A binder for this site on a polyketide synthase from Chitinophaga faced a mixed surface of helices and loops, where charged side chains lay beside aromatic and aliphatic ones. Covering the nonpolar groups could release water favorably, but any polar group buried along with them would need a new partner.

Target sequence: MKKYTVEEISNWIVRKLSVKLNLPTSAIRLDKDILDYGLDSMEALGMVGEIEALIGVEIPATSVWDYPTISQLAQFIHDEAPVI

The starting binder was a nanobody (VHH) of 126 residues: QVQLVESGGGLVQAGGSLRLSCAVSGRTFSSYDVGWFRQAPGKEREFVATIDWPFGTTLYADSVKGRFTISRDTAKNMVFLQMNSLKIEDTALYYCAVWPSYKYGDPREPSGYDYWGQGTQVTVSS

The predicted pose of the binder on its target:
């Protein structure tokens, strides 16, 4: 089973936001708060749930508020992911 | 390696419908997008629709919204493009393609899709 790198997790989050916001991936900044793009709370919680399913990790539903930028969130997810 | 085989193309009158199929085999990724692209003679390959394989999240080009529907059957490893209200300008060679979702890039851009089918021709007549 592949352990995703911080960069791969970041890329996934960027892609998800790009689709949701209808913006090119080049317009998504790794150092801007995710919620400042206008994502509502239900959308943010849904994204956390998809990350958990993709990576096989359990993280608090509030993680996007605790680690609000893509780079911070991706680092946190990577650090919580099981090693196989 | 991933292999893709399109089918379901043909000749149809404007206002008609067709359903395209893409058989996906040899998957090696836990998360990927499957996209449909089309190319008319003398034009660049154009984004039509994409579906996120594990979660079913869809995205459509503005030119096809409300007329085309992308879907998947995970049990059969198939992706479908239901094309309704077809217009002459929909005439093109239609391709399906695969991109691992965690690679950097934009699912609307053909340049990041690593695996492509050979295409199926759709011809819409007046």
């Amino acid at each position: 089973m592949k352990k995703y790198t911080v960069e791969e997790i970041s890329n996934w989050i960027v892609r998800k936001l790009s689709v949701k916001l209808n913006l090119p991936t080049s317009a998504i900044r790794l150092d801007k708060d995710i919620l400042d793009y206008g994502l509502d709370s239900m959308e943010a919680l849904g994204m956390v749930g998809e990350i958990e399913a993709l990576i096989g990790v359990e993280i608090p539903a509030t993680s996007v508020w605790d680690y609000p930028t893509i780079s911070q969130l991706a680092q946190f997810i990577h650090d919580e992911a099981p090693v196989i | 390696q991933v292999q893709l085989v399109e089918s379901g193309g043909g000749l149809v009158q404007a206002g008609g419908s067709l359903r395209l199929s893409c058989a996906v085999s040899g998957r090696t990724f836990s998360s990927y997008d499957v996209g449909w692209f089309r190319q008319a003679p003398g034009k660049e390959r154009e984004f039509v629709a994409t579906i996120d394989w594990p979660f079913g999240t869809t995205l459509y080009a503005d030119s096809v919204k409300g007329r085309f529907t992308i879907s998947r059957d995970t049990a059969k490893n198939m992706v479908f493009l239901q094309m309704n209200s077809l217009k002459i300008e929909d005439t093109a060679l239609y391709y399906c393609a695969v991109w691992p979702s965690y690679k950097y890039g934009d699912p609307r851009e053909p340049s990041g899709y690593d695996y492509w089918g050979q295409g199926t021709q759709v011809t819409v007549s007046s």

Residues were numbered sequentially along each chain, not by an antibody convention. All structures and effects came from computation, with outcomes judged by interface scores, and none was measured experimentally. Each variant carried one replacement and was compared with the reference, the best design up to that point.

## Variant 1: D52A

D52A, in CDR2, was predicted to destabilize the complex greatly. D52 had formed a salt bridge with target K16, and with alanine no reliable binding geometry emerged. A methyl group cannot pair with a lysine, so the missing carboxylate was the likely cause. The starting design remained the reference.

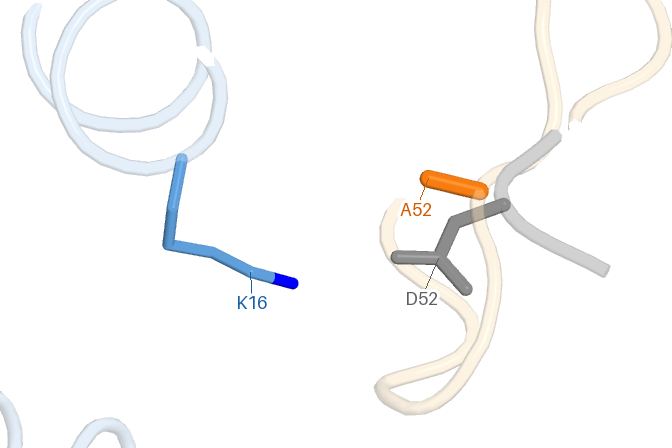
D52A is overlaid on the earlier pose near target K16, with the old side chain gray, the new one orange and target residues blue. Dashes in these pictures mark polar contacts in a single prediction; the discussion ignores those that don't recur across predictions.

## Variant 2: Y102N

The CDR3 replacement Y102N was far inferior by the score and was discarded. Y102 had rested against target K2, Y4 and E8 while its backbone hydrogen-bonded to N11. The asparagine variant could not be placed with confidence, suggesting that a small amide was a poor substitute for a broad aromatic ring.

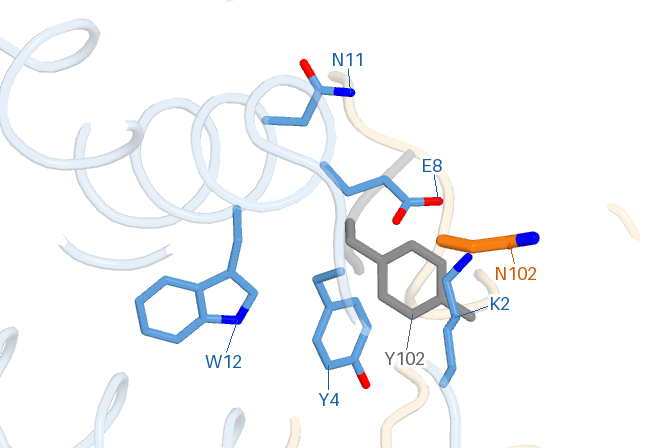
Y102N is overlaid on the earlier pose near target K2, Y4, E8, N11 and W12.

## Variant 3: D106Y

With D106Y in CDR3, the nanobody was expected to be a much weaker binder. D106 had lain against target T25 and hydrogen-bonded to its backbone, whereas the variant had no dependable pose. Tyrosine was probably too bulky to reproduce that short polar contact, and it was not kept.

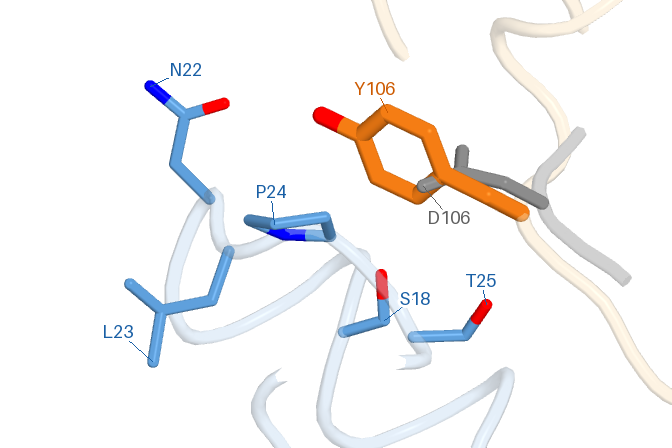
D106Y is overlaid on the earlier pose near target S18, N22, L23, P24 and T25.

## Variant 4: R108K

R108K, also in CDR3, scored as far inferior and was dropped. R108 had hydrogen-bonded to the side chains of target S18 and N22 and the backbones of S18 and L23. Lysine preserved the charge, yet the binding mode became uncertain. The flat guanidinium group, which donates hydrogen bonds in several directions, appeared to matter more than charge alone.

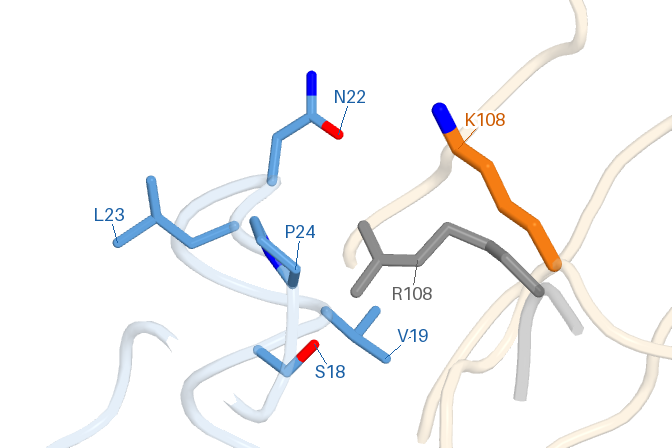
R108K is shown beside target S18, V19, N22, L23 and P24.

## Variant 5: P107D

A large destabilization was predicted for P107D, leaving the reference unchanged. This CDR3 proline had packed against target R15, and the aspartate variant gave no trustworthy pose. Although a carboxylate might pair with arginine, the ring's nonpolar surface or its restraint on the loop was apparently worth more.

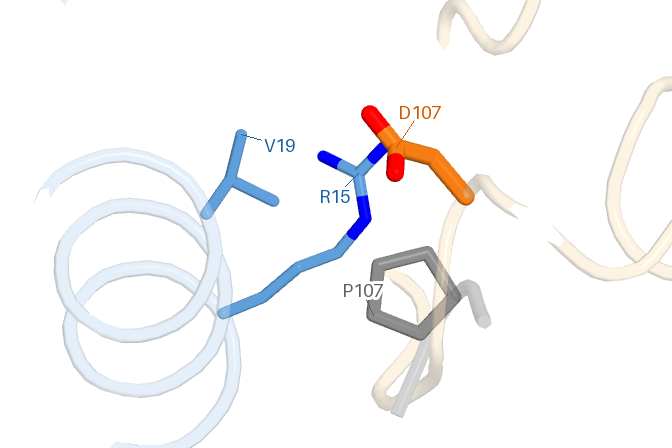
P107D is shown beside target R15 and V19.

## Variant 6: W99L

W99L, in CDR3, was superior by the score and became the reference. Leucine packed against target R15, as tryptophan had. Elsewhere, binder S101 gained contact with target W12, and binder Y104 formed hydrogen bonds to target T25 and the S26 backbone, while binder S30 lost its bond to target Y4. The smaller nonpolar side chain may have let the loop settle more closely.

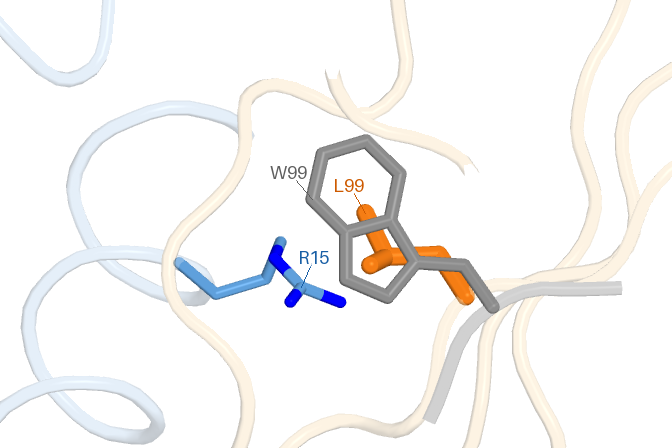
W99L is shown beside target R15.

## Variant 7: P100D

P100D left the score essentially unchanged and was not adopted. This CDR3 position hydrogen-bonded to target R15 through its backbone, which either residue could do. Binder S30 regained its bond to target Y4 and binder Y102 met W12, but binder L59 and S101 lost contact with V19 and W12, respectively. These changes seemed to offset each other.

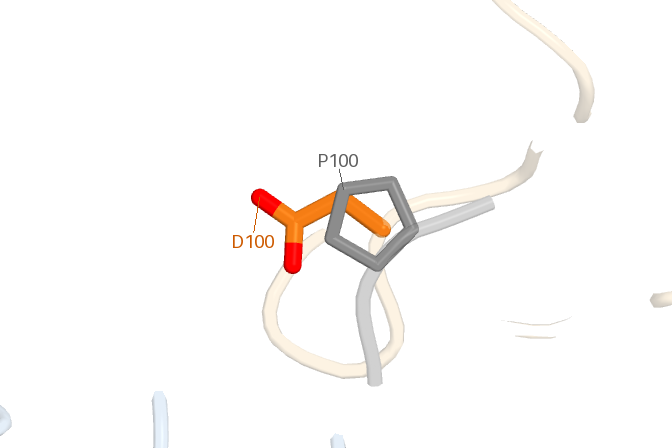
P100D is shown with no target residue close enough to be drawn.

## Variant 8: R108D

The R108D variant was expected to be a far weaker binder and was set aside. In the reference, R108 hydrogen-bonded to target S18, N22 and the L23 backbone; with aspartate, no convincing complex was modelled. Together with the lysine result, this pointed to a need for arginine's reach and arrangement of donors.

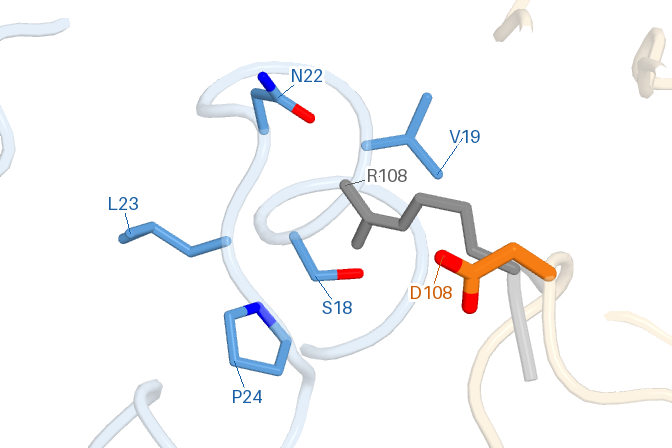
R108D is shown beside target S18, V19, N22, L23 and P24.

## Variant 9: D33Y

In CDR1, D33Y was predicted to destabilize the complex substantially and was rejected. The salt bridge from D33 to target R15 gave way to tyrosine packing on the same arginine. The binder S101 backbone gained a hydrogen bond to R15, while binder Y104 lost its bond to the target S26 backbone. Packing apparently could not compensate for the lost charge pair.

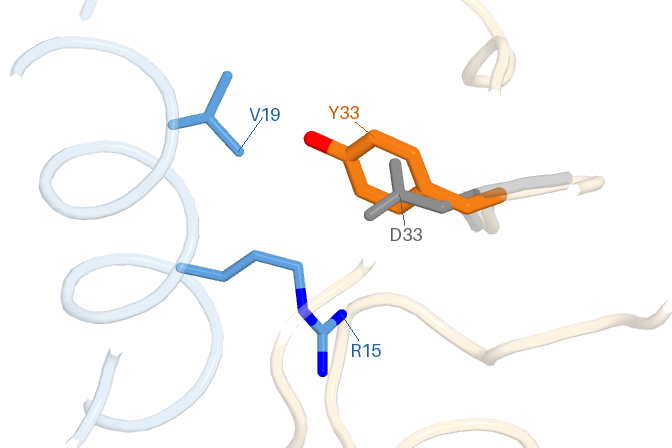
D33Y is shown beside target R15 and V19.

## Variant 10: L59D

L59D, in CDR2, proved far inferior by the score and was not retained. L59 had packed against target V19, and the variant lacked a well-defined pose. Placing a carboxylate against valine would probably cost hydration without providing a polar partner.

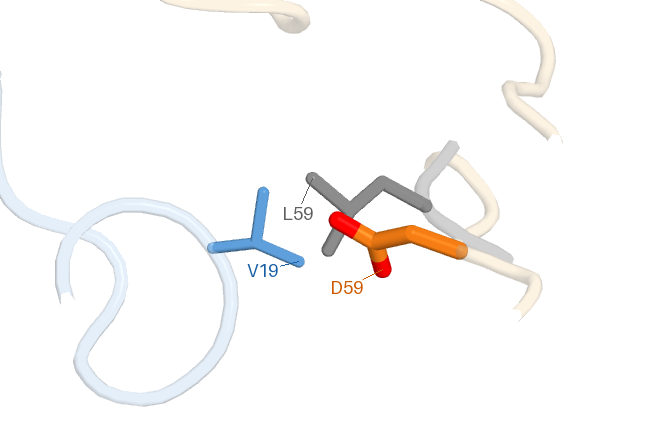
L59D is shown beside target V19.

## Variant 11: D52E

D52E was about level with the reference by the score and did not displace it. Glutamate kept the salt bridge to target K16 and added packing on K16 and V19, but approached the like charge of target E50. Binder W53 gained a backbone hydrogen bond to K16 and contacts with target A53 and L54. Meanwhile, binder S31, L59 and S101 lost their packing on L54, V19 and W12, respectively. Given the alanine result, the negative charge seemed more important than side-chain length.

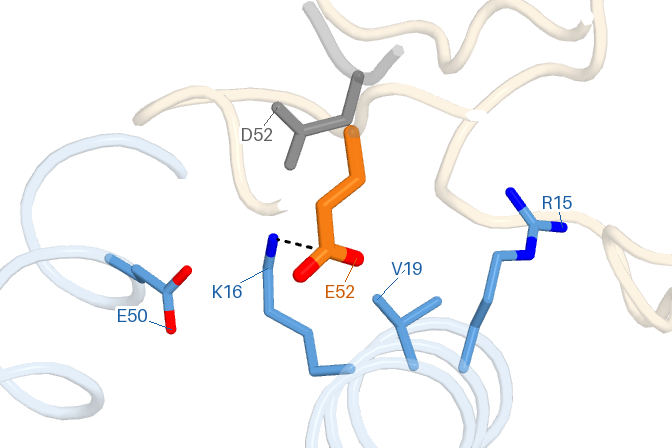
D52E is shown beside target R15, K16, V19 and E50.

## Variant 12: L99K

Introducing L99K gave what was expected to be a much weaker binder, so leucine stayed. L99 had packed against target R15, and the lysine variant could not be positioned reliably. Unlike tryptophan or leucine, lysine brought a positive charge that was probably repelled by the arginine.

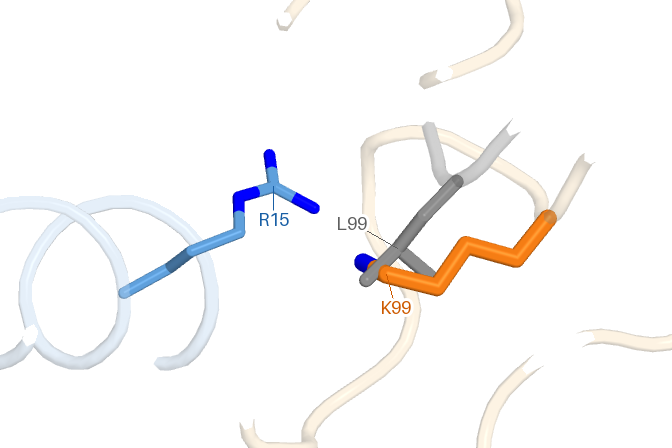
L99K is shown beside target R15.

## Variant 13: S101G

S101G, in CDR3, was predicted to stabilize the complex and was carried forward with W99L. Serine had packed against target W12, whereas glycine only grazed N11, W12 and R15. The contacts therefore did not explain the gain. Relief of crowding or greater backbone freedom were possible reasons.

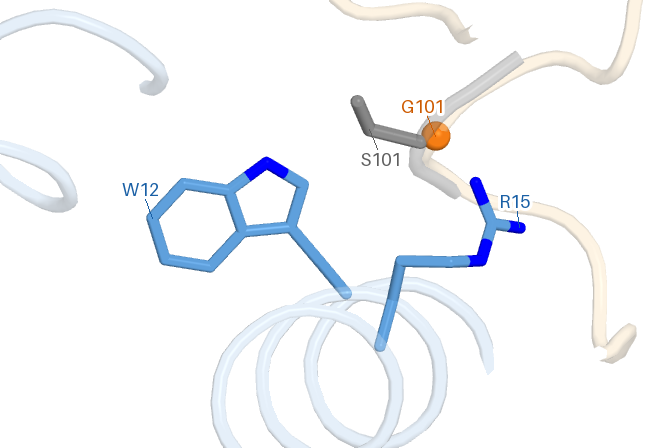
S101G is shown beside target W12 and R15.

## Variant 14: Y102F

The Y102F variant was expected to be a stronger binder and became the new reference. Phenylalanine kept the packing on target Y4 and E8 and the backbone hydrogen bond to N11, but exchanged contact with K2 for W12 and L54. Binder S30 also regained its hydrogen bond to target Y4, and binder Y104 packed against N11. Removing the hydroxyl probably let the ring sit better among nonpolar neighbors, consistent with the poor result for asparagine.

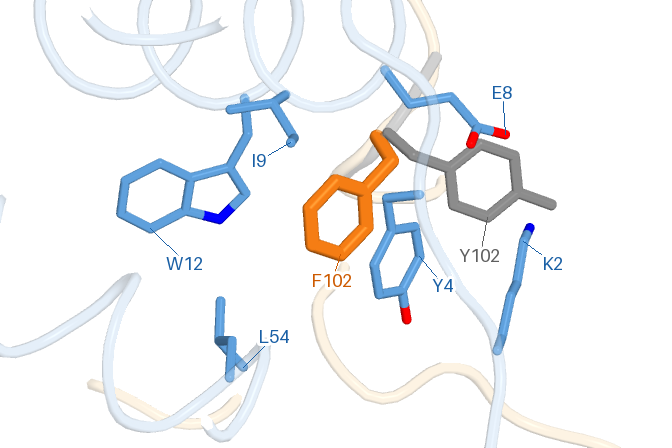
Y102F is shown beside target K2, Y4, E8, I9, W12 and L54.

## Variant 15: P100D

On this newer reference, P100D was again neutral by the score and was not kept. Proline's backbone hydrogen bond to target R15 disappeared, and aspartate made no consistent target contact. R15 instead gained hydrogen bonds from binder S31 and the G101 backbone, plus packing from D33, while losing contact with binder L99 and the K103 backbone. Binder Y104 also left target N11. The interface appeared to rearrange without net benefit.

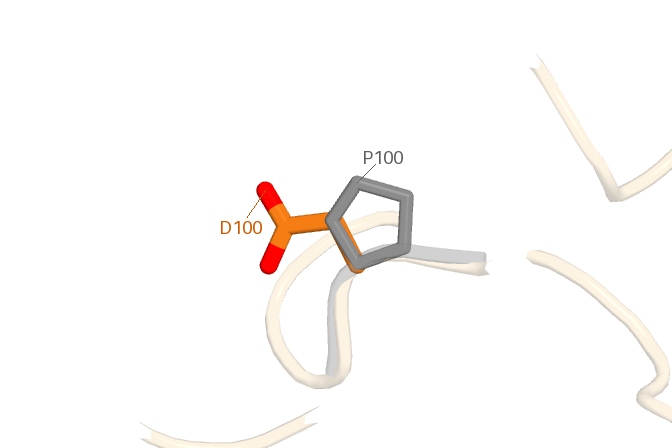
P100D is shown without target residues, as none lies near enough to be drawn.

## Variant 16: P107R

P107R was inferior by the score, though less severely than P107D had been, and proline was retained. Arginine packed against target V19 in place of R15. Binder R108 lost its hydrogen bonds to target N22 and the L23 backbone, and binder Y104 lost contact with N11. Since either charge scored below proline, the ring probably helped hold the loop and neighboring R108 in position.

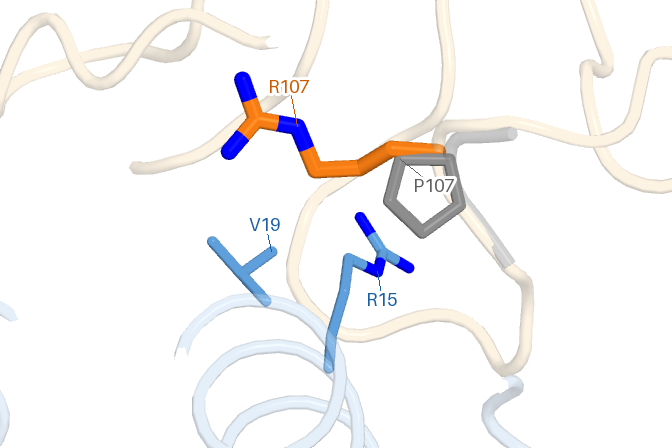
P107R is shown beside target R15 and V19.

## The final design

The best design combined W99L, S101G and Y102F: QVQLVESGGGLVQAGGSLRLSCAVSGRTFSSYDVGWFRQAPGKEREFVATIDWPFGTTLYADSVKGRFTISRDTAKNMVFLQMNSLKIEDTALYYCAVLPGFKYGDPREPSGYDYWGQGTQVTVSS

It was far superior to the starting design by the score, although its predicted interface was only moderately confident.

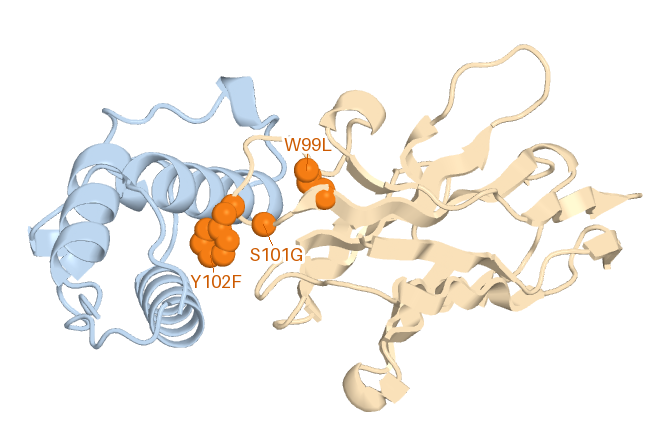
The final complex shows the target in pale blue and the binder in pale orange, with side chains that differ from the start as orange spheres.

The predictions favored a binder that surrounded target R15 with an acidic residue at position 33, nonpolar leucine at 99, proline at 107 and hydrogen bonds from the CDR3 backbone. They favored a carboxylate at 52 for target K16, with aspartate and glutamate about equal. At the target's S18 and N22–T25 loop, the preferred binder residues were arginine at 108 and aspartate at 106. The patch around target Y4, W12 and L54 was best served by phenylalanine at 102 next to glycine at 101, while position 100 tolerated proline or aspartate.

The predictions argued against removing either salt bridge, placing a charge at 99 or 107, or putting aspartate in place of leucine at 59. They also disfavored a small polar residue at 102, a bulky ring at 106, and even the conservative exchange of arginine for lysine at 108.